The target was the Fe-S metabolism protein SufE from Pseudomonadota.

Target sequence: MTEMDNQEEIIETFDLFDDWLQKYQYIIDLGKELPELDKKYKVDKNLLAGCQSQVWLIHEYKDGLLHFYANSDAAIVSGLIALVMTIYSGQTPQYIVETEPDFIELIGLSSHLSQTRSNGLNAMIEKIQSIAQVHLD

Starting nanobody, numbered sequentially along the chain: QVQLQESGGGLVQAGGSLRLSCAASGYTSSIEITGWYRQAPGKEREFVAAINRVGVLNYADSVKGRFTISRDNAKNTVYLQMNSLKPEDTAVYYCAALTDDPDDTLYWGQGTQVTVSS

A model of the two together, with the target as the first chain:
Amino acid sequence: MTEMDNQEEIIETFDLFDDWLQKYQYIIDLGKELPELDKKYKVDKNLLAGCQSQVWLIHEYKDGLLHFYANSDAAIVSGLIALVMTIYSGQTPQYIVETEPDFIELIGLSSHLSQTRSNGLNAMIEKIQSIAQVHLD
Amino acid sequence: QVQLQESGGGLVQAGGSLRLSCAASGYTSSIEITGWYRQAPGKEREFVAAINRVGVLNYADSVKGRFTISRDNAKNTVYLQMNSLKPEDTAVYYCAALTDDPDDTLYWGQGTQVTVSS
Repeated sequence: MTEMDNQEEIIETFDLFDDWLQKYQYIIDLGKELPELDKKYKVDKNLLAGCQSQVWLIHEYKDGLLHFYANSDAAIVSGLIALVMTIYSGQTPQYIVETEPDFIELIGLSSHLSQTRSNGLNAMIEKIQSIAQVHLD
Repeated sequence: QVQLQESGGGLVQAGGSLRLSCAASGYTSSIEITGWYRQAPGKEREFVAAINRVGVLNYADSVKGRFTISRDNAKNTVYLQMNSLKPEDTAVYYCAALTDDPDDTLYWGQGTQVTVSS
């Protein structure tokens, strides 16, 4: 949406909740909507480094767009994946590289996640952006 | 599975104090955030306080400075220390926990009555 980007929409949605238990529930509900990866992709070569929970990530480059697919064995991590996919999946490599994940701080995730989960979230975004950079080089 | 058991409610005069406990059992290592909510007769359930896995605290404006949430990990118990109680604090207080288990994420206790008399 050209008037409101996906990060602004996430920020506005989080502002609807009065407390962090409800915000966590919203994150979990988003994760329940993730498409399940085929078992053949849930293999070690697709595991994200730096994540406490198991996170598998694959990508496809087609018609100038990068599509990302990911799953986790944890409810909150699946929700974090869903947020990241909303922003970065189905976008041009240039858009992905140039888009900073400002929503993480603005919705307060950086102060409410463990350091391990924050590191894993950052590692996922860095991996996505590095994949996009390959397509620009 | 997680089970939550509240205790510590009762009758107290205005200005007094009570300490509520929420004891968790079962797969308590999956709990990401534990919170207290309250519901007075004829009113909507409202948020009181919460503590997450990393120790971040959140309070409703109506209780800031009077209530303190804390946790004892060894006992799997979350406490709500309620000081300077007012009659408007009268309600059933519920403990809620949200977990990282994709199959069962939200659990509630049975509630404990707090009554503050003038």

All structures and effects on binding described here came from computation, not from experiment.

The first mutant, D to Y at position 100 in the binder's CDR3, was predicted to be strongly deleterious. D100 had formed a salt bridge with target R117 and hydrogen bonds to the backbone of A75 and I76. The mutant could not be placed reliably on the target, perhaps because tyrosine lacks the compact, charged group that made those bonds. The starting design remained the reference, the best design so far.

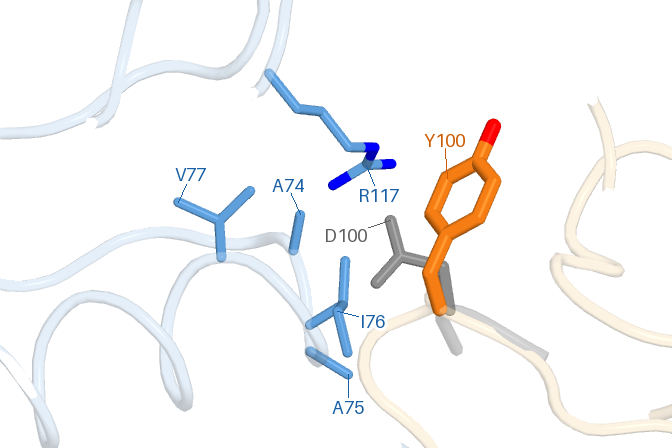
D to Y at position 100 beside target A75, I76 and R117, with the old side chain gray, the new one orange and target residues blue. Only one of the repeated predictions is pictured each time, with dashes for its possible hydrogen bonds; the text goes by what most predictions agree on, which may be fewer bonds.

Combining D to M at position 100 with L to M at position 106 was also predicted to be highly deleterious, and no dependable model of the complex emerged. Binder L106 had only grazed target L21 and Q25, so the loss of aspartate was the likelier cause.

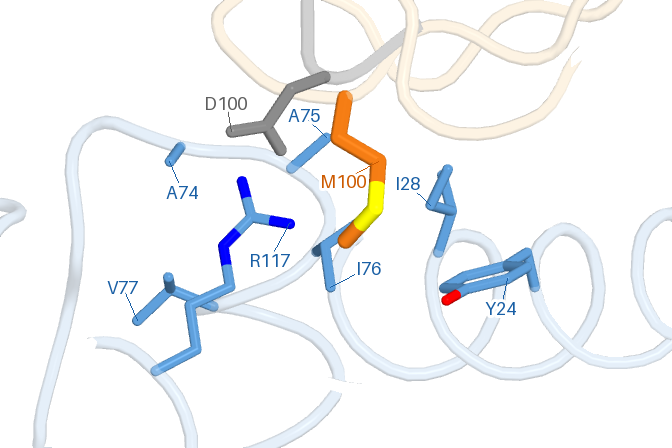
D to M at position 100, overlaid on the reference pose near target A75, I76 and R117.

N to E at position 58, in CDR2, was predicted to be beneficial. Asparagine had hardly reached target W20 and H112, whereas glutamate lay against D19 and W20 and hydrogen-bonded to the W20 backbone. W20 begins a helix, where exposed backbone NH groups often welcome a carboxylate. Binder Y37 also gained contact with target L21. This mutant became the reference.

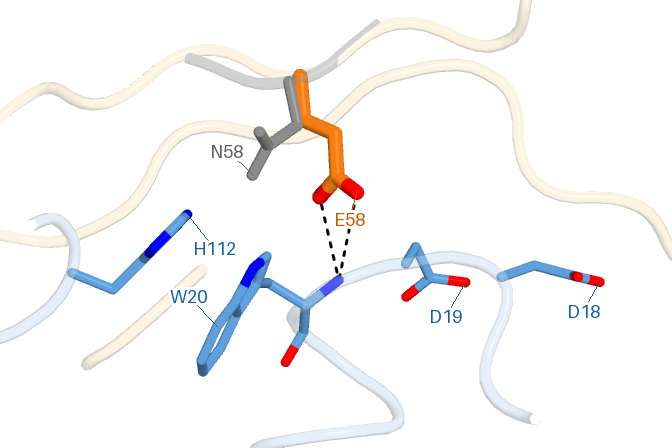
N to E at position 58, with target D19, W20 and H112.

Shortening that side chain, E to D at position 58, had a neutral predicted effect. Aspartate gave up the packing against target D19 and W20 but kept the backbone hydrogen bond, suggesting that the carboxylate mattered more than chain length. The reference kept E58.

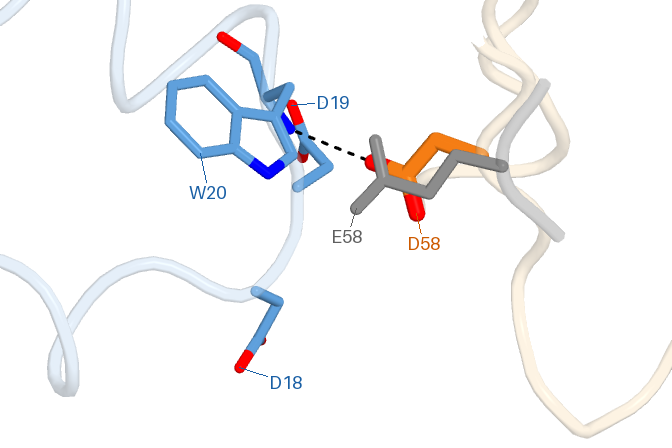
E to D at position 58, next to target D18, D19 and W20.

Together, E to S at position 58, L to T at position 98 and D to E at position 101 were predicted to be severely deleterious. The binding pose became uncertain. Besides removing the carboxylate at 58, the mutant put a small polar residue where binder L98 had rested against target L21, Y24, Q25 and I28. Binder D101 had been peripheral, but the effects could not be separated.

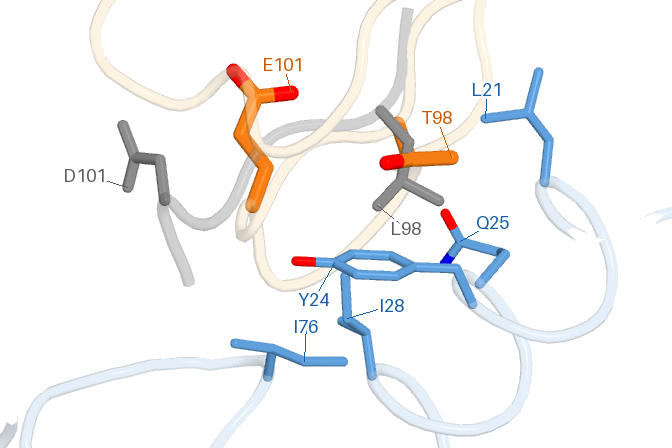
L to T at position 98 and D to E at position 101, with target L21, Y24, Q25 and I28.

For V to F at position 56, E to M at position 58 and L to V at position 106, the prediction was again strongly deleterious. Binder F56 reached target S111 as well as H112, M58 lay against W20 and H112, and V106 met Q25. However, the hydrogen bond to the W20 backbone disappeared, as did the salt bridge from binder D100 to target R117. The added packing apparently could not replace them.

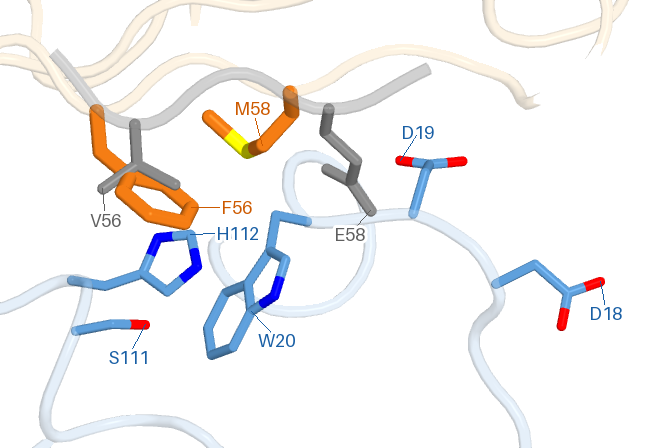
V to F at position 56 and E to M at position 58, near target W20, S111 and H112.

Pairing I to L at position 33, in CDR1, with E to R at position 58 was predicted to be very deleterious, leaving no trustworthy pose. Binder I33 had nestled against target W20, L21 and Y24, and leucine branches differently. Arginine reversed the charge at 58 and could not accept a backbone hydrogen bond. Either substitution might have been responsible.

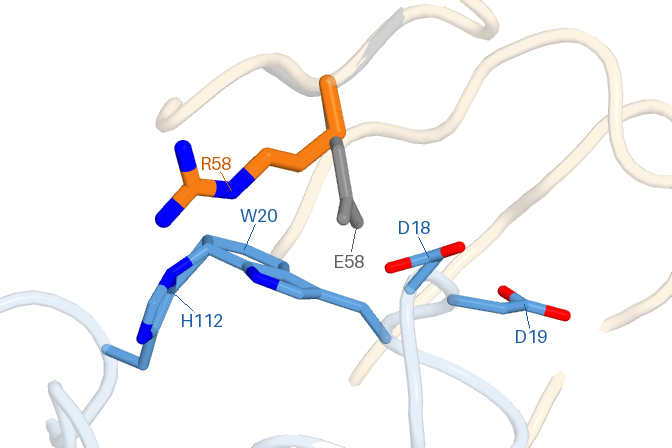
E to R at position 58, with target D19, W20 and H112.

D to F at position 100, alongside L to M at position 106, was predicted to be strongly deleterious. The new ring touched target Y24, I28, I76 and R117, and binder M106 met L21, but the aspartate's salt bridge and hydrogen bonds were gone. Binder N52 also lost its bond to the target H112 backbone. Broad contact seemed a poor replacement for specific polar pairing.

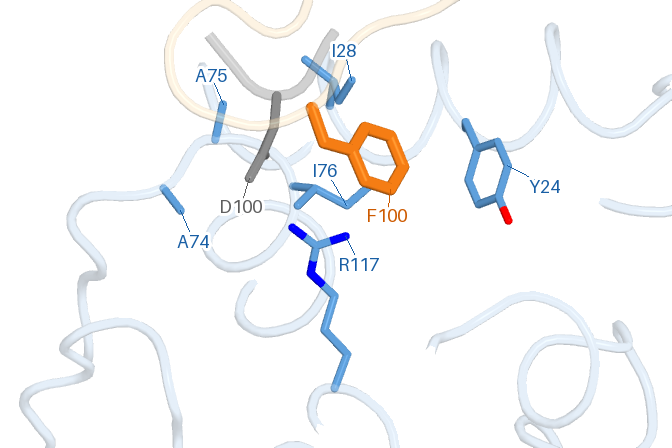
D to F at position 100 among target Y24, I28, I76 and R117.

The mutant with I to M at position 33 and L to N at position 106 was predicted to be deleterious, though less severely. Methionine retained contact with target W20, L21 and Y24, and asparagine added a hydrogen bond to Q25. Binder Y37 lost its packing against target D19, but the contacts offered no clear explanation.

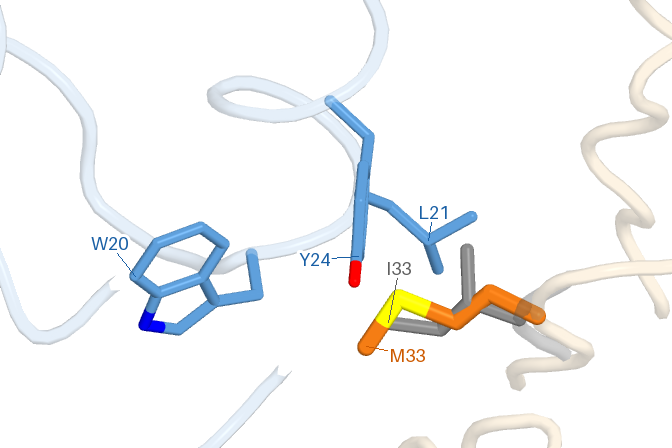
I to M at position 33, against target W20, L21 and Y24.

I to Y at position 33, N to T at position 52 and L to R at position 106 were jointly predicted to be highly deleterious. Tyrosine kept the isoleucine's partners and added a hydrogen bond to the target L21 backbone, while arginine leaned on L21. The shorter threonine, however, lost the bond to the target H112 backbone. That loss, or crowding by the larger residues, might have outweighed the gains.

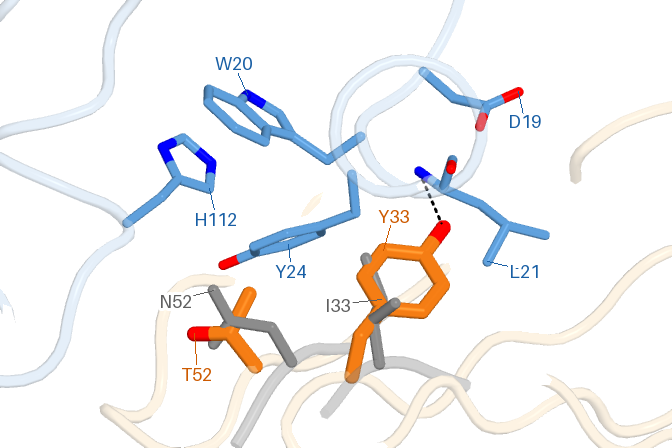
I to Y at position 33 and N to T at position 52, with target W20, L21, Y24 and H112.

A to F at position 96, L to S at position 98 and L to I at position 106, all in CDR3, gave a strongly deleterious prediction. The binder could not be positioned with confidence. A96 and L106 had only brushed the target, so serine's inability to cover target L21 and Y24 was a plausible cause, as was the bulk of phenylalanine.

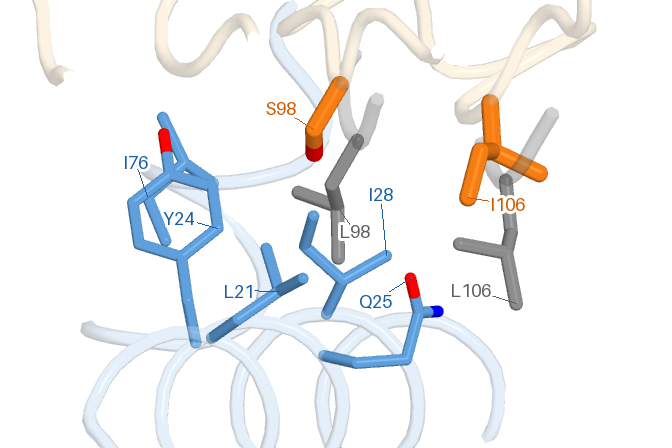
L to S at position 98 and L to I at position 106, near target L21, Y24, Q25 and I28.

Alone, L to V at position 98 was predicted to be neutral. Valine held on to target L21 but withdrew from Y24, Q25 and I28, while binder E32 gained contact with Y24. A smaller hydrophobic side chain apparently sufficed. The reference was unchanged.

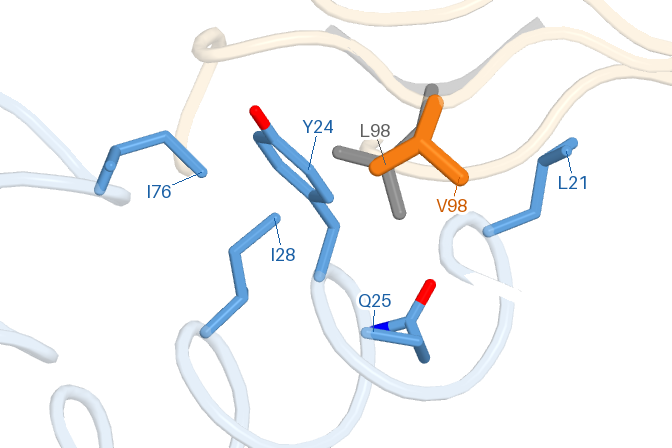
L to V at position 98, facing target L21, Y24, Q25 and I28.

When L to V at position 98 was joined by D to S at position 101 and T to S at position 105, the predicted effect was beneficial. Binder V98 contacted target L21 and Y24, S105 kept the contact with I28 while adding a hydrogen bond to Q25, and S101 stayed peripheral. Binder N52 gained a hydrogen bond to target Y24, although D100 lost its backbone-to-backbone bond with A75. Since valine alone had been neutral, one or both serines probably contributed. All three substitutions entered the reference.

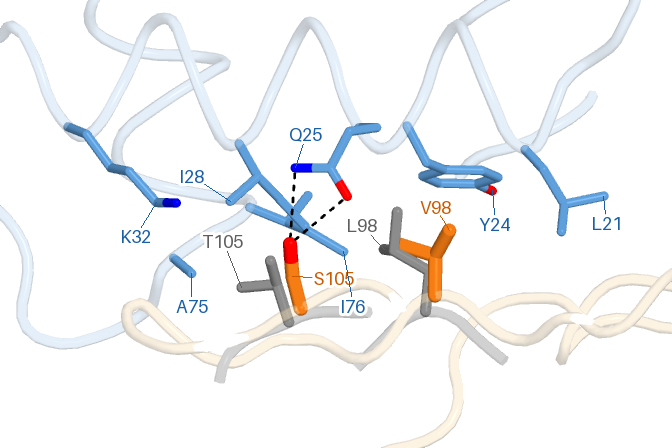
L to V at position 98 and T to S at position 105, with target L21, Y24, Q25 and I28.

V to I at position 56, V to G at position 98 and S to G at position 101 were together predicted to be severely deleterious, with no convincing pose. Binder V56 had touched target H112, which isoleucine might still do. More suspect were the glycines, which removed the side chain covering target L21 and Y24 and might have loosened CDR3.

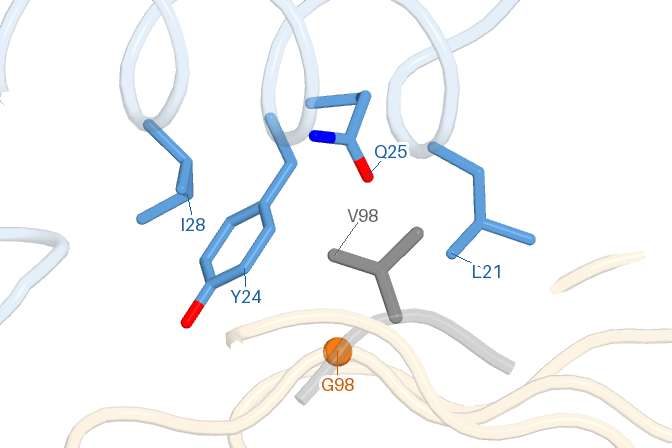
V to G at position 98, beside target L21 and Y24.

D to I at position 100 was predicted to be strongly deleterious. Isoleucine still touched target I76 but made neither the backbone hydrogen bonds nor the salt bridge with R117. With no other substitution involved, this supported the inference that the site needed aspartate's polar interactions.

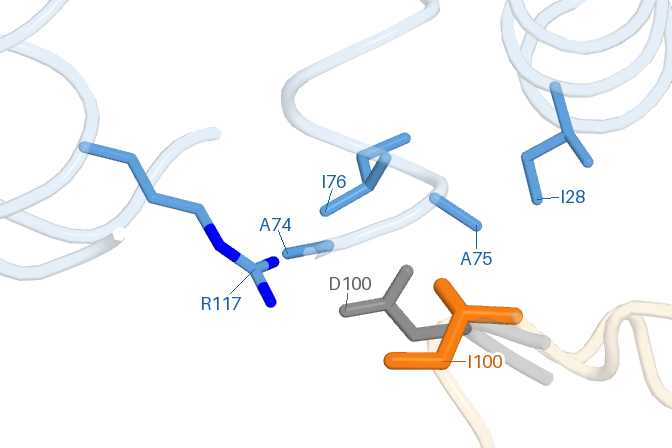
D to I at position 100, with target A75, I76 and R117.

T to V at position 99 combined with P to F at position 102 was predicted to be beneficial. Valine, like threonine, only skimmed target I28. Proline had scarcely met target K32 and A75, whereas phenylalanine spread across D73, A74, A75 and S78. This new packing was the likelier source of the gain, though neither substitution was tested alone. Both were carried forward.

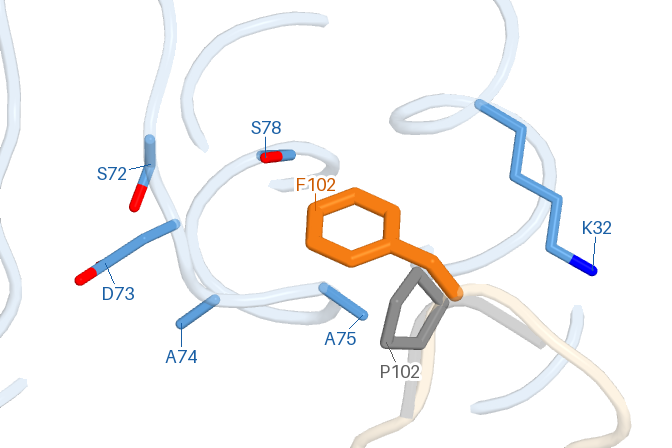
P to F at position 102, against target D73, A74, A75 and S78.

That mutant was the best design overall, predicted to bind far better than the start and with a confidently modelled interface. It carried E58, V98, V99, S101, F102 and S105.

Final sequence: QVQLQESGGGLVQAGGSLRLSCAASGYTSSIEITGWYRQAPGKEREFVAAINRVGVLEYADSVKGRFTISRDNAKNTVYLQMNSLKPEDTAVYYCAAVVDSFDDSLYWGQGTQVTVSS

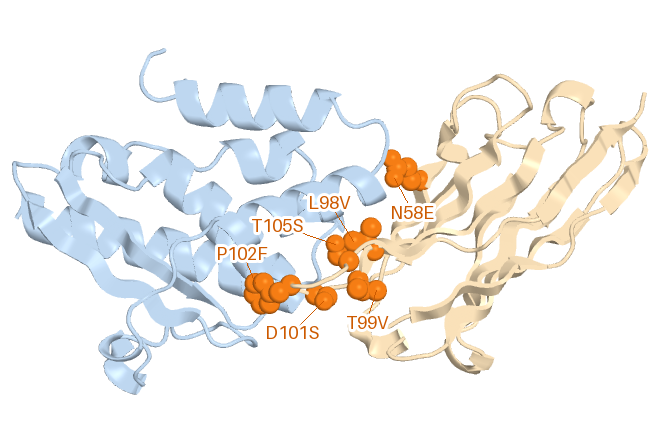
The whole final complex, with the target pale blue, the binder pale orange and side chains that differ from the start as orange spheres.

For this target, the predictions favored hydrophobic packing flanked by well-placed carboxylates. Binder position 100 did best as aspartate, bonding to target R117 and the A75 and I76 backbone, with binder E32 also pairing with R117. Position 58 favored glutamate or aspartate at the target W20 backbone. Between them, isoleucine at 33 and valine or leucine at 98 covered the target patch formed by W20, L21 and Y24. The best design also kept binder N52 bonded to target Y24 and H112, and added serine at 105 near target Q25 and an aromatic ring at 102 over target A74 and A75.

The predictions argued most clearly against hydrophobic or aromatic residues at binder position 100. Losing the carboxylate at 58, placing a polar residue or glycine at 98, and replacing I33 or N52 also fared poorly, though only in combined mutants. New contacts generally did not pay when they came at the cost of an established salt bridge or a side chain's bond to the target backbone.